A binder for this site on a NUDIX pyrophosphatase had to pack against a surface rich in charged side chains, with a leucine and a tryptophan among them. Covering nonpolar groups is generally favorable, but taking water from a charged group costs energy unless a suitable partner replaces it.

Target sequence: MRSVEPQVRRVVTCFLENGGQILVLRRSQRVGTYRGKWGAVAGYVEDGETPEQAARKEILEETGIADAELVRTGRPYEFLDEGIGVLWVIHPFRFRVKSREVRLDWEHDEARWIDPAELEGMDTVPHLADSWKRVSGEERAVEDEEGDEGQTG

Starting sequence of the 81-residue minibinder: QRSLLREVNRFYQRRFREALLLYLLFHNELRRRFRGITGSRDERAYKRYKEEKRAYWRASMKRLRAENAAFARAKRRERRQ

The two are predicted to dock like this:
């Protein structure tokens, strides 16, 4: 048996928030991964764009929303899914939206607004709740702190 | 120096927002041309739909980066005077 290096895939995961609830989308049978599972707005980060640019493009494509307001940028993290041979590099984001009206594309077959606590009990893509935790909580004045450098005082 | 970086960032963000709005117009027009893609449809038509969107977006982002680089160079020259 030969050892195969995983494919590295950089993605954004975007939580759209309205009235204390977040948007989750059920992945259709036509997507390449995690078919039938619930996720947030997501898509690949292409060469030559920033994760935030990718996030805004994907929000527009998957929901039709063009005026989402960025609330928080989460620290990116990695997750290896050995079952499909992919090393995910995930960039989580939280956006506020003014309307719950969404216009789904063919990659999703249902949209639902839920309380974030419901994520734990849903059949989601791997680590969706972890991605939410990275952008949950109160808005911070500064998010560009360097690494995991210890904080004292 | 901070003023320069802030000015260049404002320019970039403004131009990105414009590119995104143009992409929305393109996206809506392309959806109209490939009517029915959201259902069970011709895989070749769907692949072309995705390829056209990707190509358009890539070209837009390439143009944006070039414009930003040119703007930054011009502002740096002004600062040296």
């Amino acid at each position: 048996m030969r050892s195969v290096e995983p494919q590295v895939r950089r993605v954004v995961t975007c939580f759209l928030e309205n009235g204390g609830q977040i948007l989750v989308l059920r992945r259709s049978q036509r997507v390449g991964t995690y078919r039938g599972k619930w996720g947030a707005v997501a898509g690949y980060v292409e060469d030559g764009e920033t994760p935030e640019q990718a996030a805004r493009k994907e929000i527009l494509e998957e929901t039709g929303i063009a005026d989402a307001e960025l609330v928080r940028t989460g620290r990116p993290y990695e997750f290896l899914d050995e079952g499909i041979g992919v090393l995910w590099v995930i960039h989580p984001f939280r956006f506020r939206v003014k309307s719950r009206e969404v216009r789904l594309d063919w990659e999703h077959d249902e949209a639902r607004w839920i309380d974030p606590a419901e994520l734990e009990g849903m059949d989601t893509v791997p680590h969706l709740a972890d991605s939410w935790k990275r952008v949950s909580g109160e808005e911070r004045a500064v998010e560009d702190e360097e690494g995991d450098e210890g904080q004292t005082g | 120096q901070r003023s320069l970086l802030r000015e260049v960032n404002r320019f970039y963000q403004r131009r990105f927002r414009e590119a995104l709005l143009l992409y929305l117009l393109f996206h809506n027009e392309l959806r109209r041309r490939f009517r029915g893609i959201t259902g069970s449809r011709d895989e070749r038509a769907y692949k072309r739909y995705k390829e056209e969107k990707r190509a358009y977006w890539r070209a837009s982002m390439k143009r944006l980066r070039a414009e930003n680089a040119a703007f930054a160079r011009a502002k740096r020259r002004e600062r040296r005077q």

The binder's first helix lay along a target helix bearing Q53, R56, K57, L60 and E61. Its second helix met the same stretch and reached the target loop residues E46, G48, E49 and W106, while its connecting loop also touched W106. Each variant was built on, and compared with, the best design so far, called the baseline. All structures and effects came from computation, and none was measured experimentally.

## Variant 1: L20E and S40Y

Binder L20, on the first helix, packed against target R56 and L60, while S40 in the binder's loop grazed target R30. With glutamate and tyrosine in their places, predicted affinity was far lower. No reliable pose emerged. Pressing a carboxylate against target L60 was probably costly, although the tyrosine may have contributed.

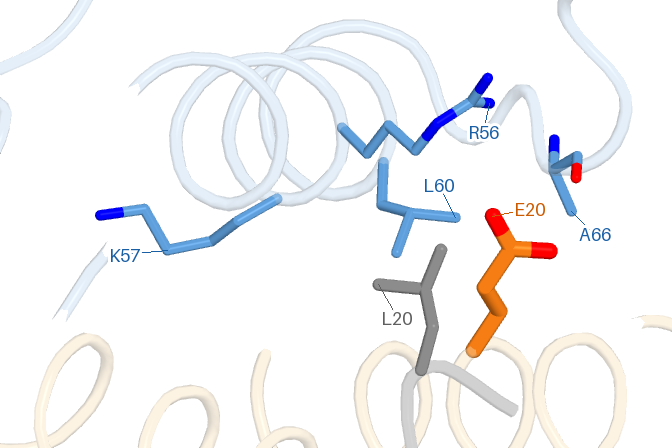
L20E near target R56, K57, L60 and A66, with the old side chain gray, the new one orange and target residues blue. The close-ups each come from a single predicted structure, whose polar contacts are dashed; a bond that most other predictions lack is treated as absent in the text.

## Variant 2: T38L

Leucine replaced the binder's loop residue T38, which rested against target D105 and W106. Predicted binding improved, and T38L entered the baseline. The leucine touched only W106, suggesting that a larger, wholly nonpolar side chain suited the indole ring better than threonine did.

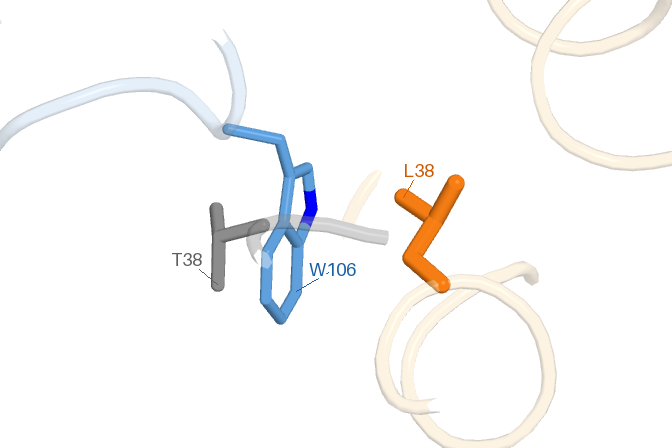
T38L beside target W106, with the old binder laid onto the new pose.

## Variant 3: L20I and W57Q

Binder L20, in contact with target R56 and L60, became isoleucine. Glutamine replaced W57 on the second helix, which hydrogen-bonded to target E49 and lay against target K57. Predicted binding was greatly reduced, and the binder could not be placed with confidence. Either the loss of the broad indole surface or isoleucine's branching near the backbone could have spoiled the fit.

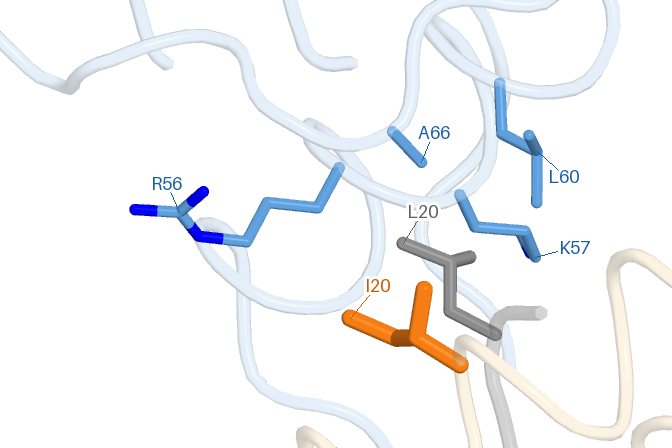
L20I with target R56, K57, L60 and A66.

## Variant 4: K50Y and K53F

Two lysines on the binder's second helix became aromatic: K50, which lightly touched target E107, and K53, which formed salt bridges with target E61 and D105. The variant had far lower predicted affinity and no dependable pose. Removing positive charges that faced acidic residues was a plausible cause, though the two mutations were not separated.

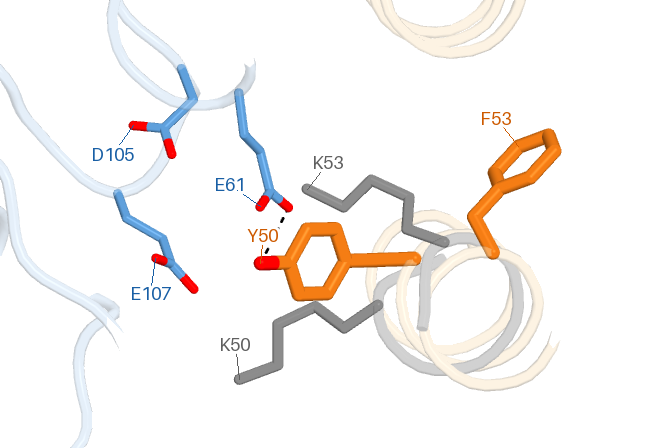
K50Y and K53F near target E61, D105 and E107.

## Variant 5: H27F and Y46R

On the first helix, phenylalanine replaced H27, which touched target E61. On the second, arginine replaced Y46, which lay against target W106 and hydrogen-bonded to target E107. Predicted affinity was higher, and both mutations were carried forward.

Binder F27 reached target L60 as well as E61, and binder K53 gained packing against E61. The arginine kept the W106 contact but came near the like charge of target R30. Fuller coverage of L60 offered a possible explanation, although neither mutation was tested alone.

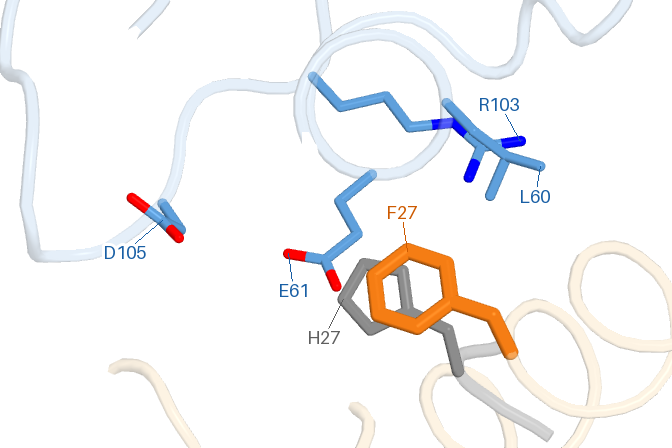
H27F among target L60, E61, R103 and D105.

## Variant 6: K50Q

In the new baseline, binder K50 leaned on target W106 and formed a salt bridge with target E107. Changing it to glutamine reduced predicted binding. The salt bridge disappeared, and only a faint contact with W106 remained. Lysine apparently served both neighbors, offering its hydrocarbon chain to the ring and its charged tip to the carboxylate.

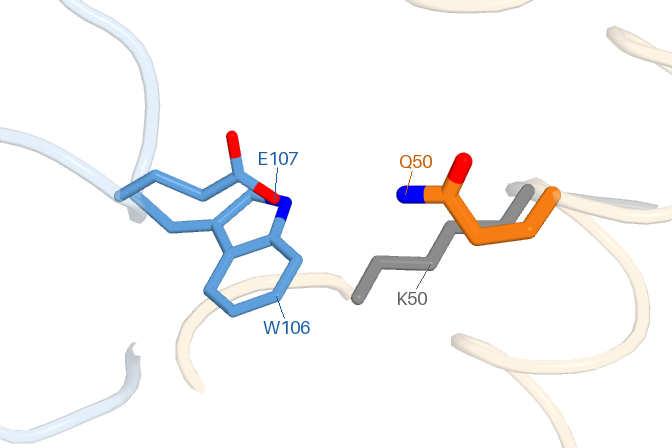
K50Q beside target W106 and E107.

## Variant 7: Y23F

This mutation removed the hydroxyl from Y23, a first-helix residue that packed against target K57, L60 and E61 and hydrogen-bonded to E61. Predicted affinity was lower. Phenylalanine preserved the packing but could not make the hydrogen bond, which implied that the bond added something beyond the ring's contribution.

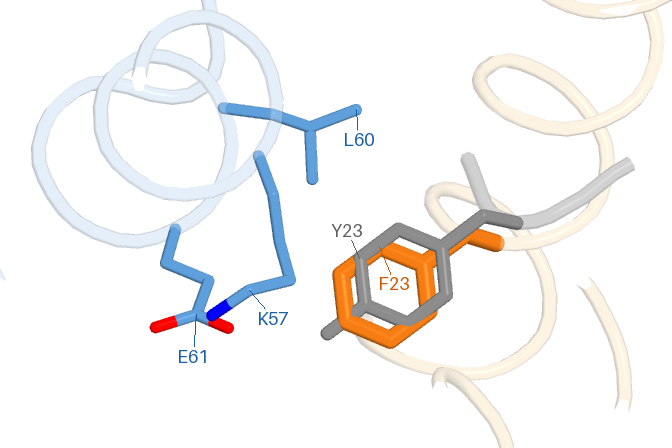
Y23F with target K57, L60 and E61.

## Variant 8: L38M and K53Y

Methionine replaced binder L38, which touched target W106, and tyrosine replaced binder K53, which lay along target E61 and paired with its charge. Predicted binding fell sharply. Without a credible pose, new contacts could not be assigned. As in variant 4, losing the charge at binder position 53 was a likely factor, but the methionine's part remained unknown.

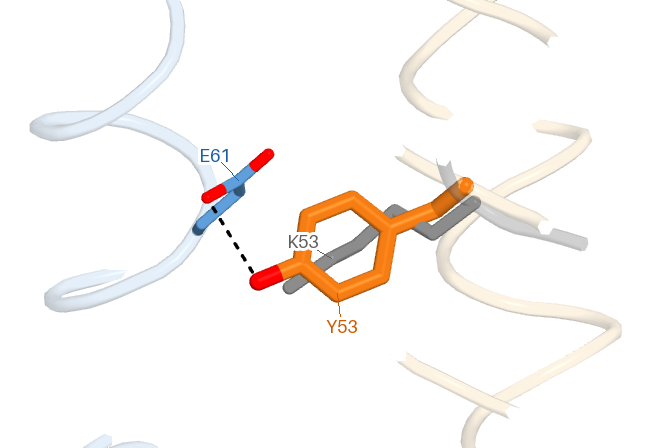
K53Y beside target E61.

## Variant 9: F27H and W57Y

Binder F27, which covered target L60 and E61, reverted to histidine. Binder W57, hydrogen-bonded to target E49 and packed against target K57, became tyrosine. Together they gave far lower predicted affinity.

The histidine kept E61 but lost L60, whereas the tyrosine retained the hydrogen bond and touched both E49 and K57. Elsewhere, binder Y23 lost its packing against target K57, as did binder R65 against target G48. Looser packing across both helices may have accounted for the decline.

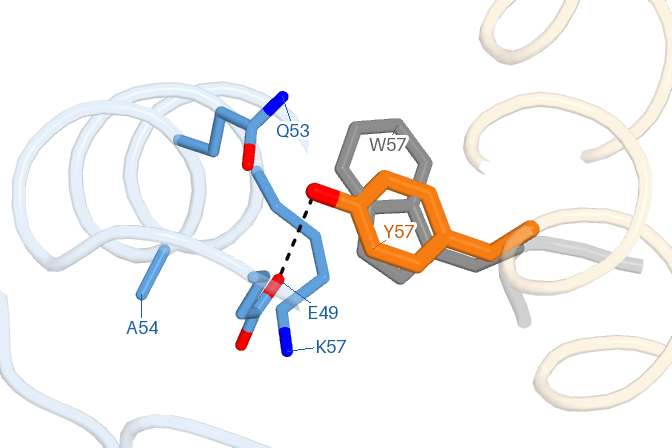
W57Y among target E49, Q53, A54 and K57.

## Variant 10: K53T

Binder K53, with its packing and salt bridge to target E61, was changed on its own to threonine. Predicted binding was greatly reduced, and no trustworthy pose was found. This isolated position 53 as sensitive. Threonine is short and favors helices poorly, but the feature it shared with the earlier phenylalanine and tyrosine was a lack of charge, which pointed to the salt bridge.

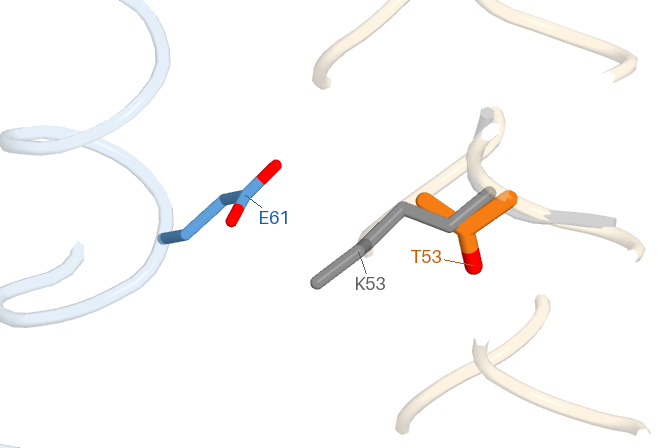
K53T near target E61, with the variant laid onto the earlier design's pose.

## Variant 11: L20S and L64E

Serine replaced binder L20, which in this baseline touched target R56, L60 and A66. Glutamate replaced L64, a second-helix residue that brushed target Q53. Predicted affinity dropped far below that of the baseline.

The serine touched only L60, the glutamate found no steady partner, and the binder shifted. Its L24 gained contact with target G64, but its Y12 and N28 lost hydrogen bonds to target Q53 and R103, respectively, and its Y49 left target W106. A small polar residue at position 20 may have been unable to hold the helix in place, though L64E could also have mattered.

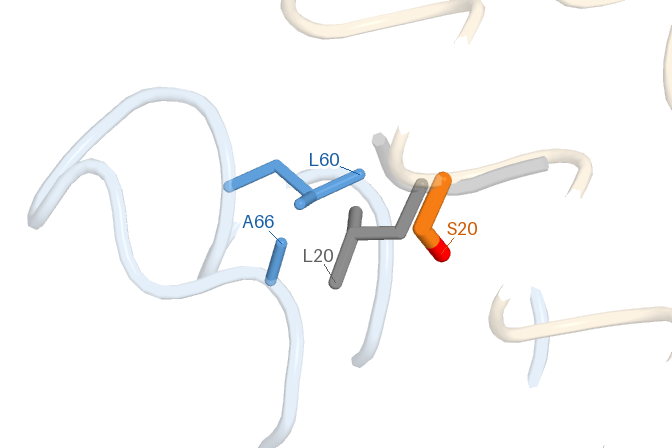
L20S near target L60 and A66, with the old binder laid onto the new pose.

## Variant 12: Y23T and F27R

Two rings on the first helix were replaced, Y23 by threonine and F27 by arginine. Both had touched target L60 and E61, and Y23 also met target K57 and hydrogen-bonded to E61. The result was a large reduction in predicted binding.

The threonine retained only L60. The arginine still packed against L60 and E61 and hydrogen-bonded to their backbone and that of target R103. Binder R31 gained a hydrogen bond to the backbone of target L104, and binder K53 a salt bridge to target D105, while binder N28 lost its bond to R103. The added polar contacts apparently could not make up for the rings and the tyrosine hydroxyl, perhaps because polar groups must shed water before they can pair.

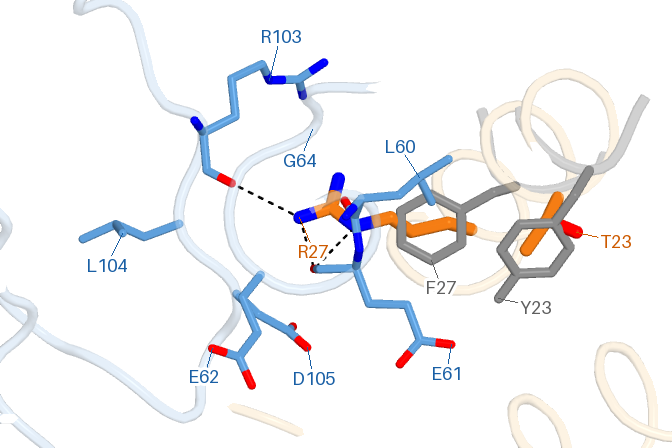
F27R and Y23T with nearby target residues, including L60, E61, R103, L104 and D105.

## Variant 13: Y49E

Binder Y49, on the second helix, rested against target W106. With glutamate there, predicted affinity was far lower, and the arrangement of the complex became uncertain. The mutation probably cost aromatic packing, and it may also have brought negative charge too near target D105 and E107.

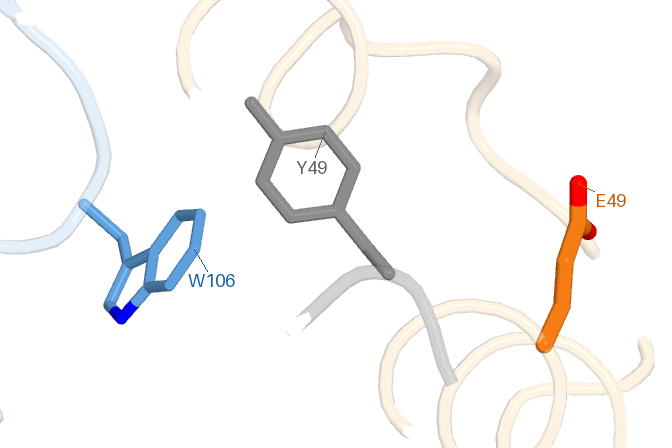
Y49E near target W106, with the variant laid onto the earlier design's pose.

## Variant 14: Y12T and L20F

On the first helix, threonine replaced Y12, which hydrogen-bonded to target Q53, and phenylalanine replaced L20, which touched target R56, L60 and A66. Predicted binding improved, so both mutations joined the baseline.

The threonine made no lasting contact, while the phenylalanine kept the leucine's partners. Binder L24 gained packing against target A66, and binder W57 against target Q53. Binder Y23 lost its packing against target E61 but kept the hydrogen bond. The larger ring may have filled the nonpolar patch more fully, although a contribution from Y12T could not be excluded.

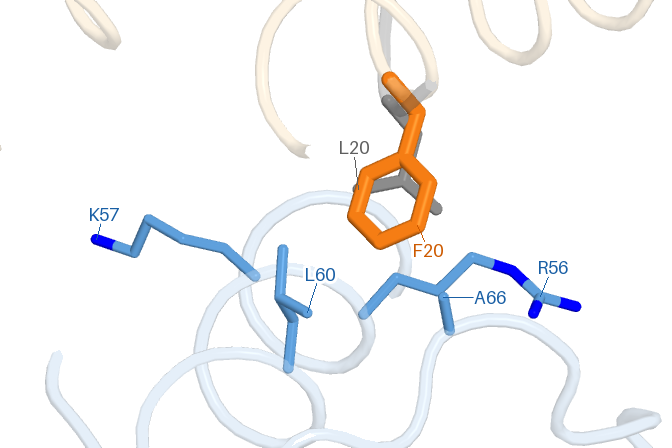
L20F with target R56, K57, L60 and A66, the old binder laid onto the new pose.

## Variant 15: A72R

Arginine replaced A72, a second-helix residue with no steady target contact. Predicted binding was essentially unchanged, and the baseline was kept. The arginine also found no partner, presumably because it sat too far from the interface.

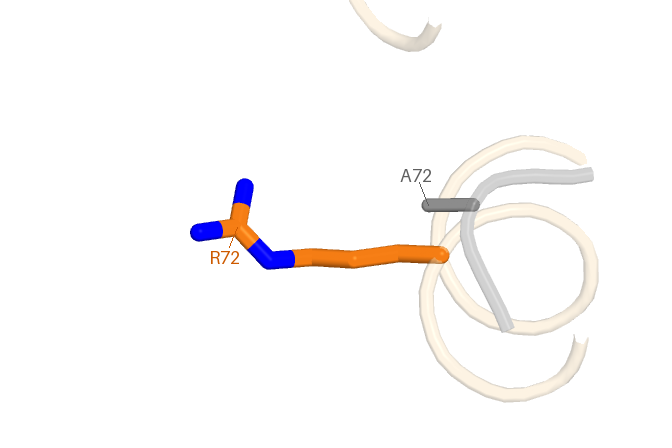
A72R, with no target residue close enough to be drawn.

## Variant 16: G36E and K53R

The binder's loop residue G36, which had no regular target partner, became glutamate, and binder K53, paired with target E61, became arginine. Predicted affinity stayed about the same, and neither mutation was retained. The glutamate remained unengaged, while the arginine reproduced both the packing and the salt bridge. This supported the inference that position 53 needed a long, positively charged side chain.

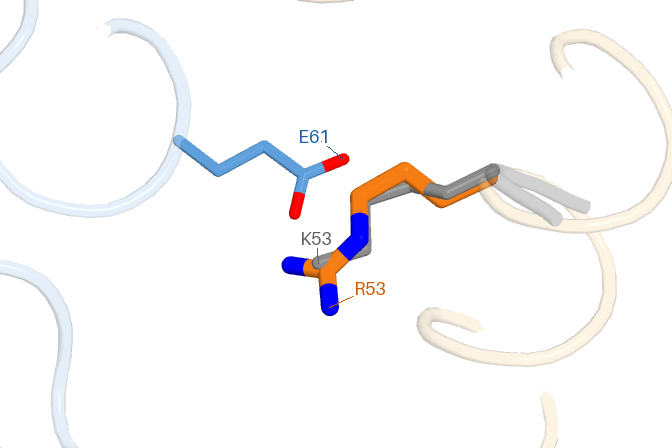
K53R beside target E61.

## Variant 17: F27Y and R65D

Tyrosine replaced binder F27, which lay against target L60 and E61. Aspartate replaced R65 on the second helix, which touched target G48 and hydrogen-bonded to its backbone. The pair left predicted binding roughly unchanged and was not adopted.

The tyrosine kept the ring contacts and added a hydrogen bond to the E61 backbone, whereas the aspartate made no steady contact. Either both changes mattered little or a gain offset a loss.

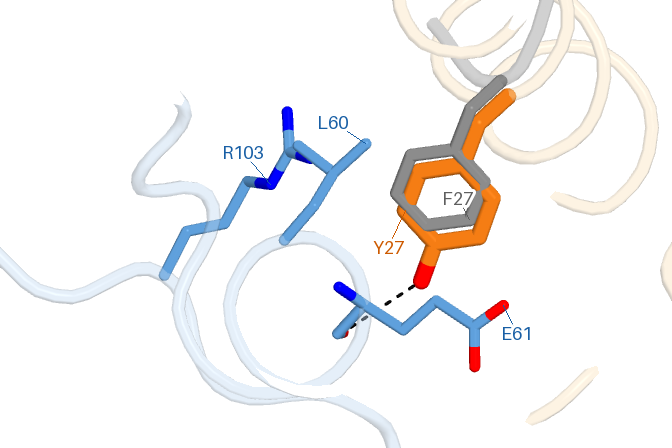
F27Y with target L60, E61 and R103.

## Variant 18: Q1G and L24V

Glycine replaced the binder's N-terminal Q1, which had no stable target contact, and valine replaced L24, which packed from the first helix against target L60 and A66. Predicted affinity was similar, so the baseline stood. The glycine stayed free and the valine kept the same partners, suggesting that position 24 tolerated a smaller nonpolar residue.

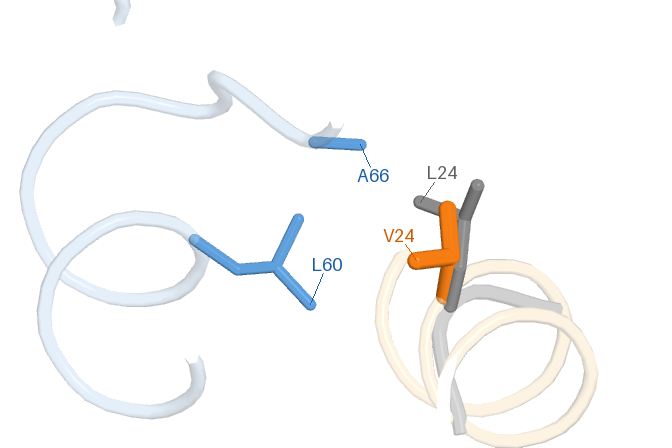
L24V beside target L60 and A66.

## What the predictions favored

The best design was variant 14, which carried Y12T, L20F, H27F, T38L and Y46R. Its predicted affinity was far higher than that of the starting design, and its interface was modelled with confidence.

Its sequence: QRSLLREVNRFTQRRFREAFLLYLLFFNELRRRFRGILGSRDERARKRYKEEKRAYWRASMKRLRAENAAFARAKRRERRQ

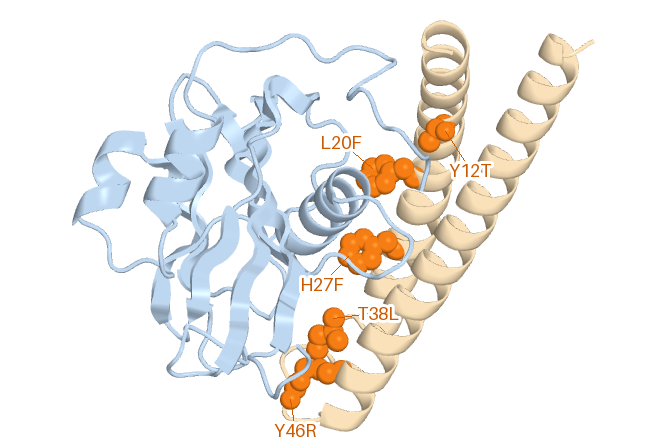
The whole final complex, with the target pale blue, the binder pale orange and the side chains that differ from the start as orange spheres.

On the binder's first helix, the predictions favored a largely aromatic face around target L60. Phenylalanine at 20, phenylalanine or tyrosine at 27, and leucine or valine at 24 suited this patch, with F16 extending the face over target Q53 and R56. Position 23 did best with tyrosine, whose hydroxyl reached target E61. Around target W106, the preferred binder residues were leucine at 38 and tyrosine at 49.

On the second helix, the predictions favored long, positive side chains opposite the target's acids: lysine at 50 for E107, and lysine or arginine at 53 for E61. Binder R54 paired with target E46 but was never varied. Binder W57 spanned target E49, Q53 and K57 and appeared worth keeping, although it was only replaced alongside other mutations.

The changes to avoid were uncharged residues at binder positions 50 and 53, glutamate at 49 and loss of the hydroxyl at 23. Paired mutations also argued against small polar or acidic residues at 20 and against removing the rings at 23 and 27. Extra charges away from the interface brought no evident predicted gain, and extra hydrogen bonds did not compensate for lost aromatic packing.